The target is a helix-turn-helix domain protein from Cyanobacterium.

Target sequence: MTTEIINKNGKDYAVIPYDFYQKLIEDAEMLADIKAYDTAKNKSEETFPFEVVDSICLKGENPIKVYRQYRGISIIELSKKTKIDVQELEKIENNIYIATQKNLEKIAENLKIDLDMIT

Starting nanobody, numbered sequentially along its chain: EVQLVESGGGLVQAGGFLRLSCELRGSSLSLSIMAWFRQAPGKEREFVAGMRVTTIYAEFVKGRFTISRDNAKSTVYLQMSSLKPEDTAIYFCARRRGFFPSGTEDKYDYWGRGTQVTVSS

Every structure and outcome here is computed, so the verdicts reflect predicted interfaces and not measured affinities.

What happens when the binder's CDR3 takes the swap F99N? The design scores far below the start, which remains the parent. Phe99 lies against the target's Met30, Asp33, Ile34 and Cys57, whereas with asparagine no reliable complex emerges. A small polar amide is probably a poor substitute for a ring on this largely nonpolar patch.

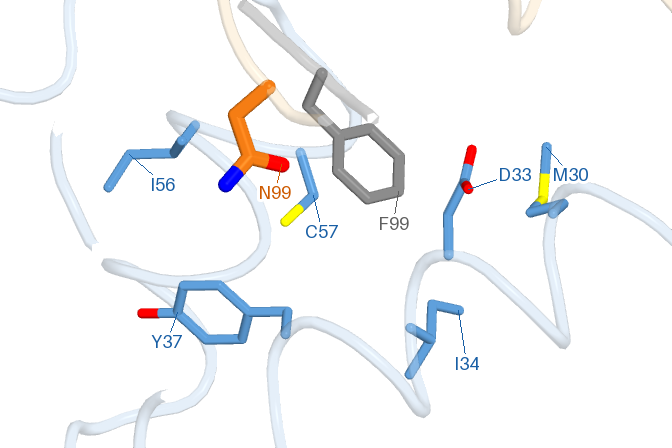
F99N beside the target's Met30, Asp33, Ile34 and Cys57, with the old side chain gray, the new one orange and target residues blue. These views use one predicted model apiece and draw its polar contacts as dashes; only those that persist from model to model count as bonds in the text.

How does S28F, in CDR1, fare? The modelled interface improves, and this design becomes the parent. Ser28 hydrogen-bonds to the target's Glu26; phenylalanine instead spreads across Ile25, Glu26 and Glu29. Covering more of this helix, including the nonpolar stems of its glutamates, seems to outweigh losing that bond and the contact between binder Thr54 and target Asn95.

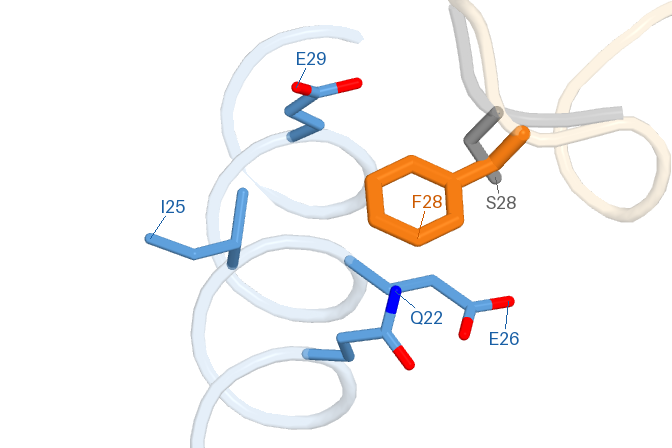
S28F with the target's Ile25, Glu26 and Glu29.

What does R96D/S102A/T104L do to CDR3? It scores about level with the parent and is set aside. Ala102 settles against the target's Thr119, and the new leucine against the target's Gln101 and Leu104. However, Asp96 lacks arginine's hydrogen bond to the Thr119 backbone, and binder Lys107 loses its salt bridge with target Asp116. The gains and losses may cancel.

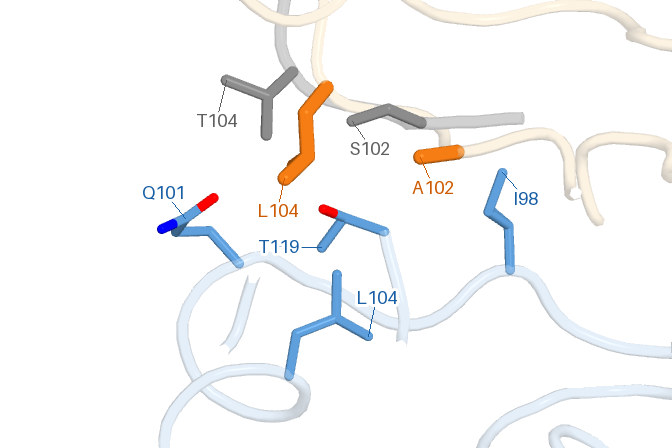
T104L and S102A near the target's Ile98, Gln101, Leu104 and Thr119.

Where does P101Y, also in CDR3, leave the design? It comes out behind in the prediction and is dropped. Tyrosine rests on the target's Ile98, which proline only grazes, but binder Phe100 trades target Asn62 and Asn95 for Tyr37 and Met117, and binder Arg96 releases Thr119. The ring seems to gain its contact by disturbing the surrounding loop.

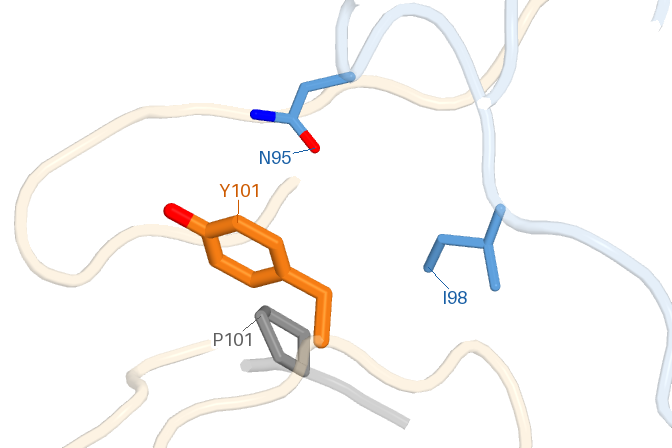
P101Y with the target's Asn95 and Ile98.

What follows from V53I in CDR2? This swap is predicted to improve binding and joins the parent. Valine meets the target's Gly60; isoleucine keeps that contact and also reaches Lys59. One extra carbon plausibly gives a closer fit where the target's helix turns into a loop.

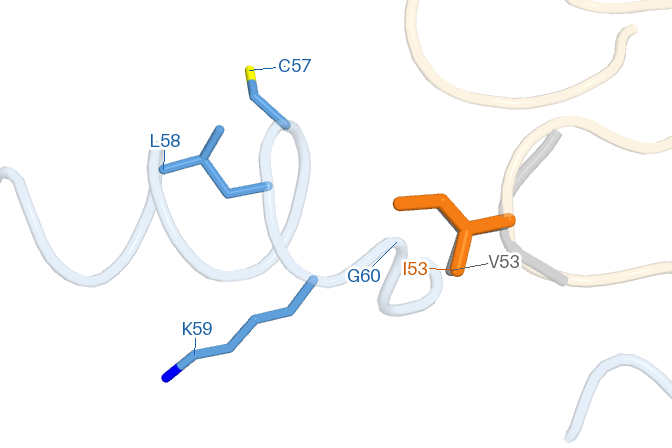
V53I beside the target's Lys59 and Gly60.

What is the effect of F100T in CDR3? The modelled interface deteriorates sharply, so the parent stands. Phenylalanine spans the target's Asn62, Pro63 and Asn95, while threonine retains only Pro63. Binder Ile53 also loses target Lys59, and binder Thr54 moves its hydrogen bond from the Gly60 backbone to Asn95. In this loop, the lost coverage apparently goes uncompensated.

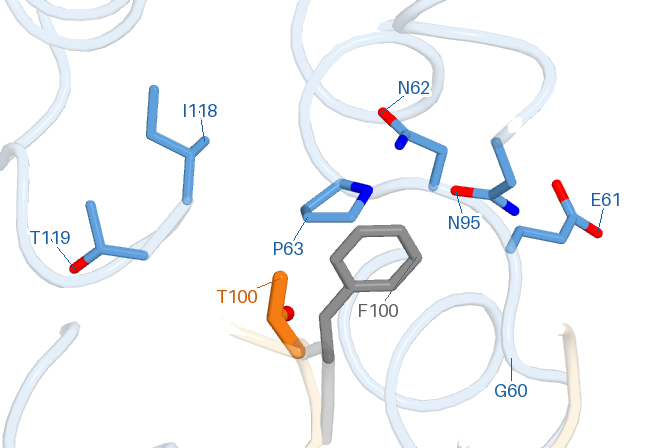
F100T with the target's Asn62, Pro63 and Asn95.

How does P101Y behave now that the parent carries Ile53? It again underperforms in silico and is not kept. Tyrosine only brushes the target's Asn95 and Ile98. Despite new hydrogen bonds elsewhere, binder Tyr57 loses its backbone pairing with Ile98 and binder Arg96 its bond to Thr119. The ring may be hard to accommodate beside Phe100.

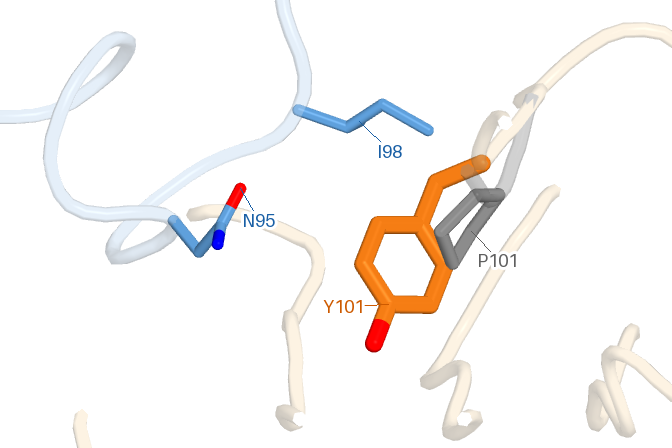
P101Y near the target's Asn95 and Ile98.

What comes of R97K/F100G/K107G in CDR3? It falls far behind in the prediction and is discarded. In the parent, Arg97 forms salt bridges with the target's Glu29 and Asp33, Phe100 covers the area around Pro63, and Lys107 pairs with Asp116. The variant finds no dependable placement. Glycines remove side chains and can loosen a loop, but this step cannot assign blame to any one swap.

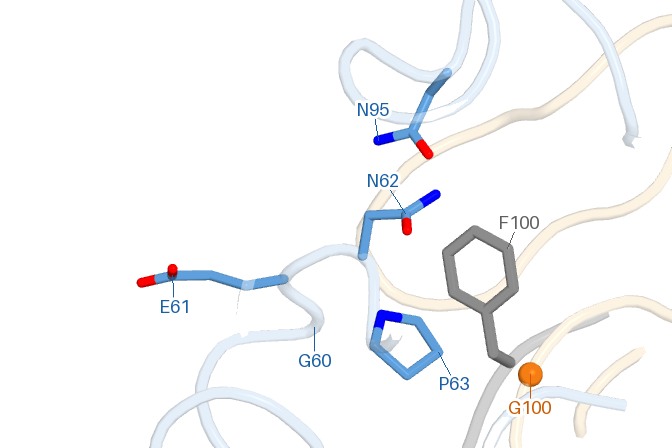
F100G, laid onto the parent's pose, with the target's Asn62, Pro63 and Asn95.

And what about F100L? It scores far below the parent, which stays. Leucine keeps the target's Pro63 but exchanges Asn62 and Asn95 for Ile118 and Thr119, while binder Thr104 loses its hydrogen bond to target Gln101. Being hydrophobic is evidently not enough here; shape within the loop probably matters too.

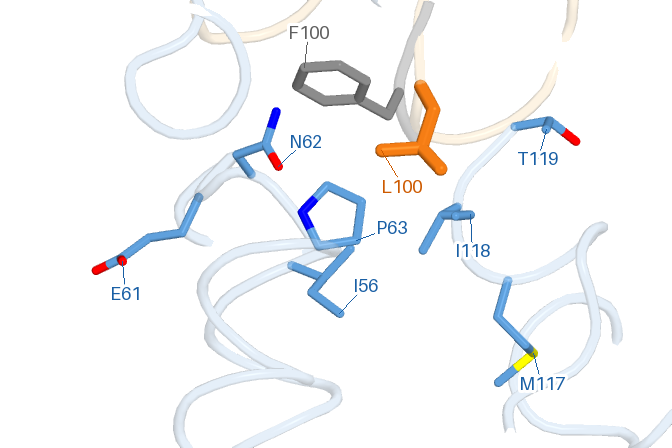
F100L with the target's Asn62, Pro63, Ile118 and Thr119.

What happens with E59M/F100T/P101Y, spanning CDR2 and CDR3? The combination outperforms the parent in silico and replaces it, although F100T and P101Y each did harm alone. Thr100 touches the target's Pro63 and Thr119 and hydrogen-bonds to the Thr119 backbone, while Tyr101 takes over the Asn95 contact that Phe100 made. Met59 lies against target Tyr97, as glutamate did.

Elsewhere, binder Arg52 and Tyr57 gain hydrogen bonds to the backbones of target Ile56 and Ile96, respectively, and binder Thr54 switches its bond from Gly60 to Asn95. A smaller residue at 100 may make room for a ring at 101, but methionine's contribution cannot be separated from theirs.

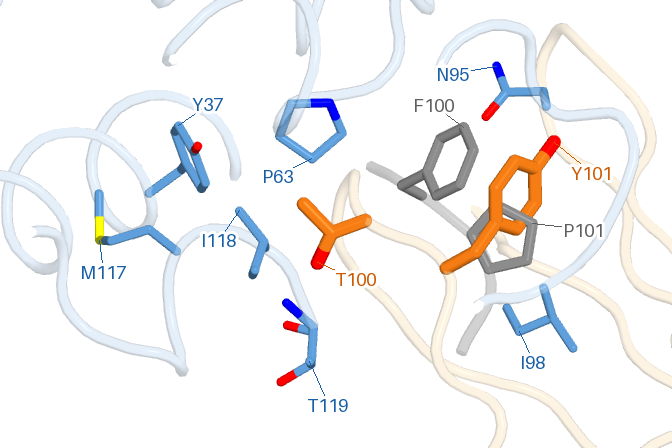
F100T and P101Y with the target's Pro63, Asn95, Ile98 and Thr119.

How does S30R/I53H/S102A, touching each CDR, compare? It is predicted to impair binding and is left behind. Arg30 replaces serine's hydrogen bond to the target's Glu26 with a salt bridge, but His53 misses Lys59, Ala102 no longer grazes Thr119, and binder Thr54 fits less closely against Asn95. The lost packing may outweigh the charge pair, though no swap is isolated.

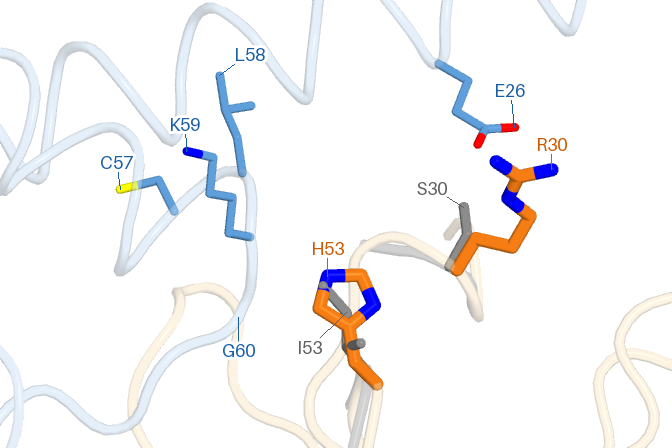
I53H and S30R with the target's Glu26, Lys59 and Gly60.

What does R97L do in CDR3? The design scores far below the parent and is dropped. Arginine's salt bridges to the target's Glu29 and Asp33 are impossible for leucine, and the prediction yields no convincing complex. This acidic stretch of helix appears to need a positive partner.

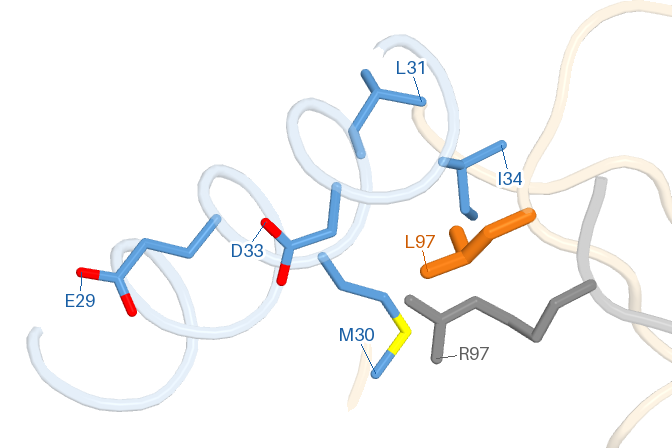
R97L beside the target's Glu29 and Asp33.

Where does S102R, further along CDR3, land? It comes out far behind in the prediction, leaving the parent in place. Serine only skims the target's Ile98 and Thr119, whereas arginine hydrogen-bonds to Gln101 and Thr119. Yet binder Arg96 loses its bond to Thr119, Tyr101 its contact with Asn95, and Lys107 its bridge to Asp116. The long side chain probably displaces its neighbors.

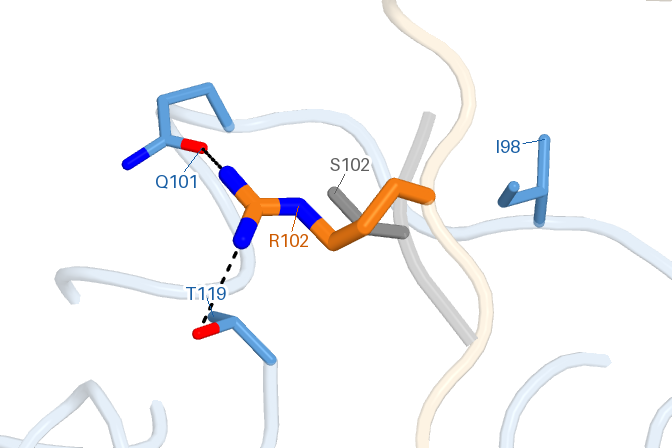
S102R with the target's Ile98, Gln101 and Thr119.

What results from I56W in the binder's CDR2? The modelled interface deteriorates, and isoleucine stays. It nestles among the target's Asn95, Tyr97 and Ile98, while the larger tryptophan meets only Ile98. Binder Arg96 and Thr100 also lose Thr119 and Pro63, respectively, suggesting that the broad, rigid ring fits this loop poorly.

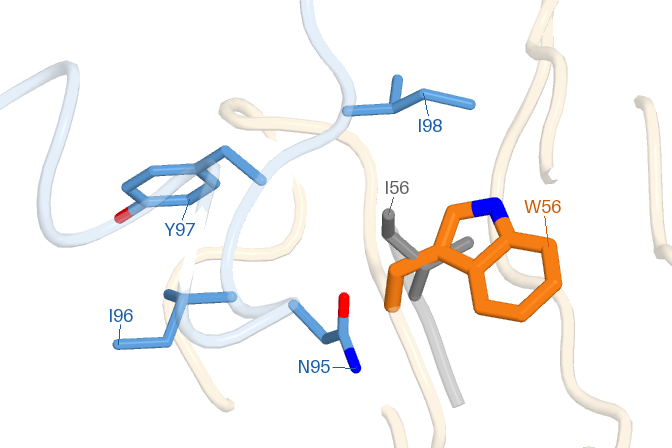
I56W with the target's Asn95, Tyr97 and Ile98.

How does S102L fare? It underperforms badly in silico and is not carried forward. Leucine presses against the target's Leu104 and Thr119, but the binder loses Arg96's bond to Thr119, Tyr57's backbone pairing with Ile96 and Thr54's packing against Asn95. Since both arginine and leucine do harm at 102, bulk is the likely problem.

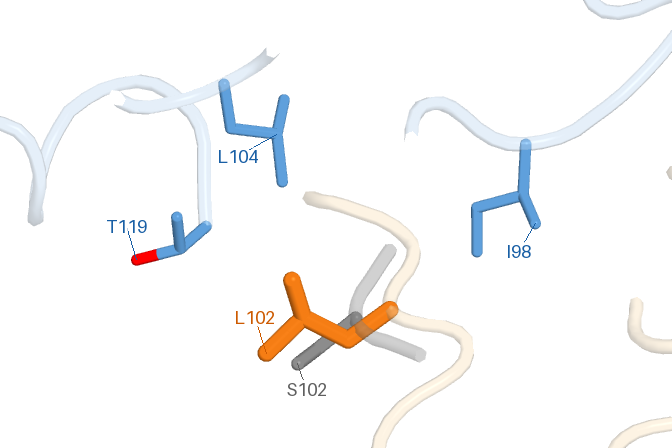
S102L with the target's Ile98, Leu104 and Thr119.

What does R52K change in CDR2? The predicted standing is essentially unchanged, and the parent is retained. Arginine hydrogen-bonds to the backbone of the target's Ile56 and Cys57, while lysine holds no lasting contact. Binder Thr100 also loses its bond to target Thr119, though binder Lys107 now touches that residue. The contacts do not explain why so little is lost.

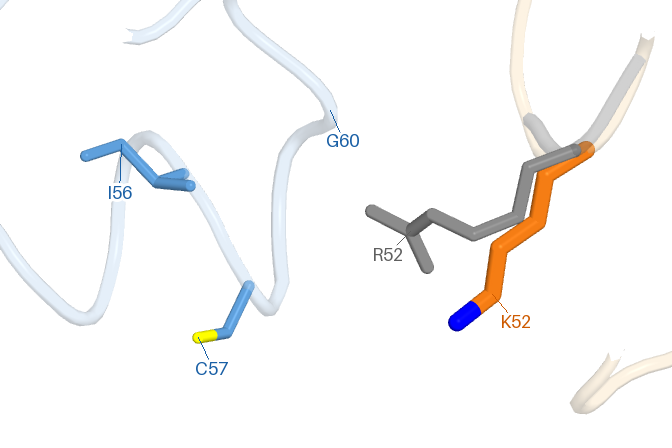
R52K near the target's Ile56, Cys57 and Gly60.

What becomes of F28D/R52Y/I56P, across CDR1 and CDR2? It scores far below the parent and is discarded. No trustworthy complex forms to compare with the parent's contacts. Aspartate would face the target's Glu26 and Glu29, tyrosine removes Arg52's backbone bonds, and proline may distort the segment beside target Tyr97 and Ile98. Any of these could contribute.

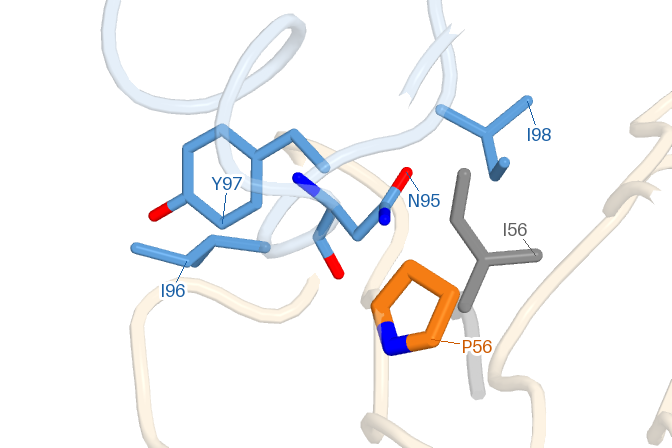
I56P with the target's Asn95, Tyr97 and Ile98.

And F28H/R52F/I56L, at the same positions? This set is predicted to impair binding severely, so the parent holds. Again the binder's placement is unresolved. Histidine is more polar than the ring that covers target Ile25, phenylalanine cannot supply Arg52's hydrogen bonds, and leucine branches differently from isoleucine against target Tyr97 and Ile98. Their separate costs are unknown.

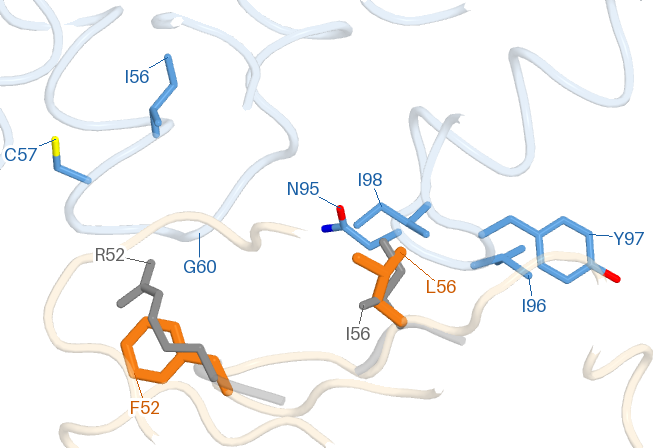
I56L and R52F with the target's Ile56, Cys57, Asn95, Tyr97 and Ile98.

What does T54S/T55P/I56Q do to CDR2? The modelled interface deteriorates greatly, and the swaps are dropped. Ser54 still touches the target's Asn95 but lacks threonine's hydrogen bond, and Pro55 remains peripheral. Gln56 bonds to Asn95 while giving up Tyr97. Binder Thr100 and Tyr101 also lose Pro63 and Asn95, so reshaping CDR2 may unsettle CDR3.

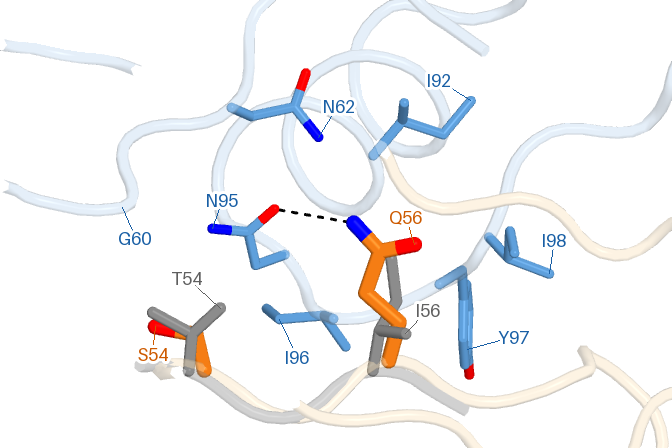
I56Q and T54S with the target's Asn95, Tyr97 and Ile98.

The best design overall carries S28F/V53I/E59M/F100T/P101Y. It scores far above the start, and its interface is predicted with confidence.

Final sequence: EVQLVESGGGLVQAGGFLRLSCELRGSFLSLSIMAWFRQAPGKEREFVAGMRITTIYAMFVKGRFTISRDNAKSTVYLQMSSLKPEDTAIYFCARRRGFTYSGTEDKYDYWGRGTQVTVSS

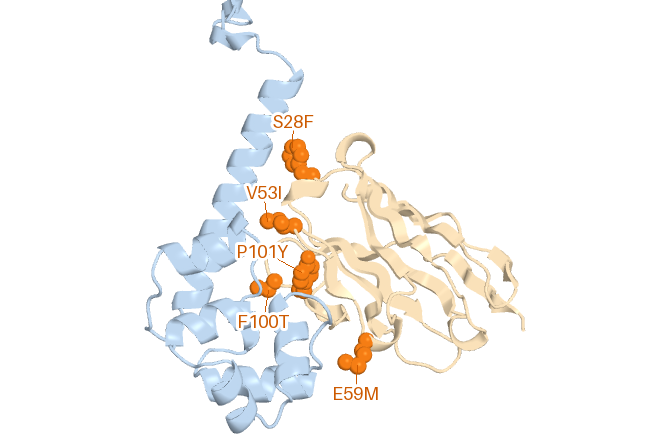
The whole final complex, with the target pale blue, the binder pale orange and side chains that differ from the start as orange spheres.

So what does this target want from a binder? Along its helix from Ile25 to Tyr37, the predictions favor aromatic rings at binder positions 28 and 99, supported by Leu31, with Arg97 facing the acidic Glu29 and Asp33. Against the target's Lys59 and Gly60, they favor isoleucine at 53. At the target loop from Asn95 to Ile98, the preferred arrangement has compact, branched Ile56, hydrogen bonds from Thr54 and the Tyr57 backbone, and nonpolar contact from Met59 and framework Phe47.

Binder positions 100 and 101 are best treated together: threonine followed by tyrosine is favored in the company of Met59, though neither helps alone. Binder Arg96 and Lys107 engage the target's tail and Arg52 its backbone, but each of those contacts can be lost without a net predicted cost in some variant.

The predictions argue against a small polar residue at 99, a nonpolar one at 97, tryptophan at 56 and bulk at 102. They favor new contacts that leave the rest of the interface well seated.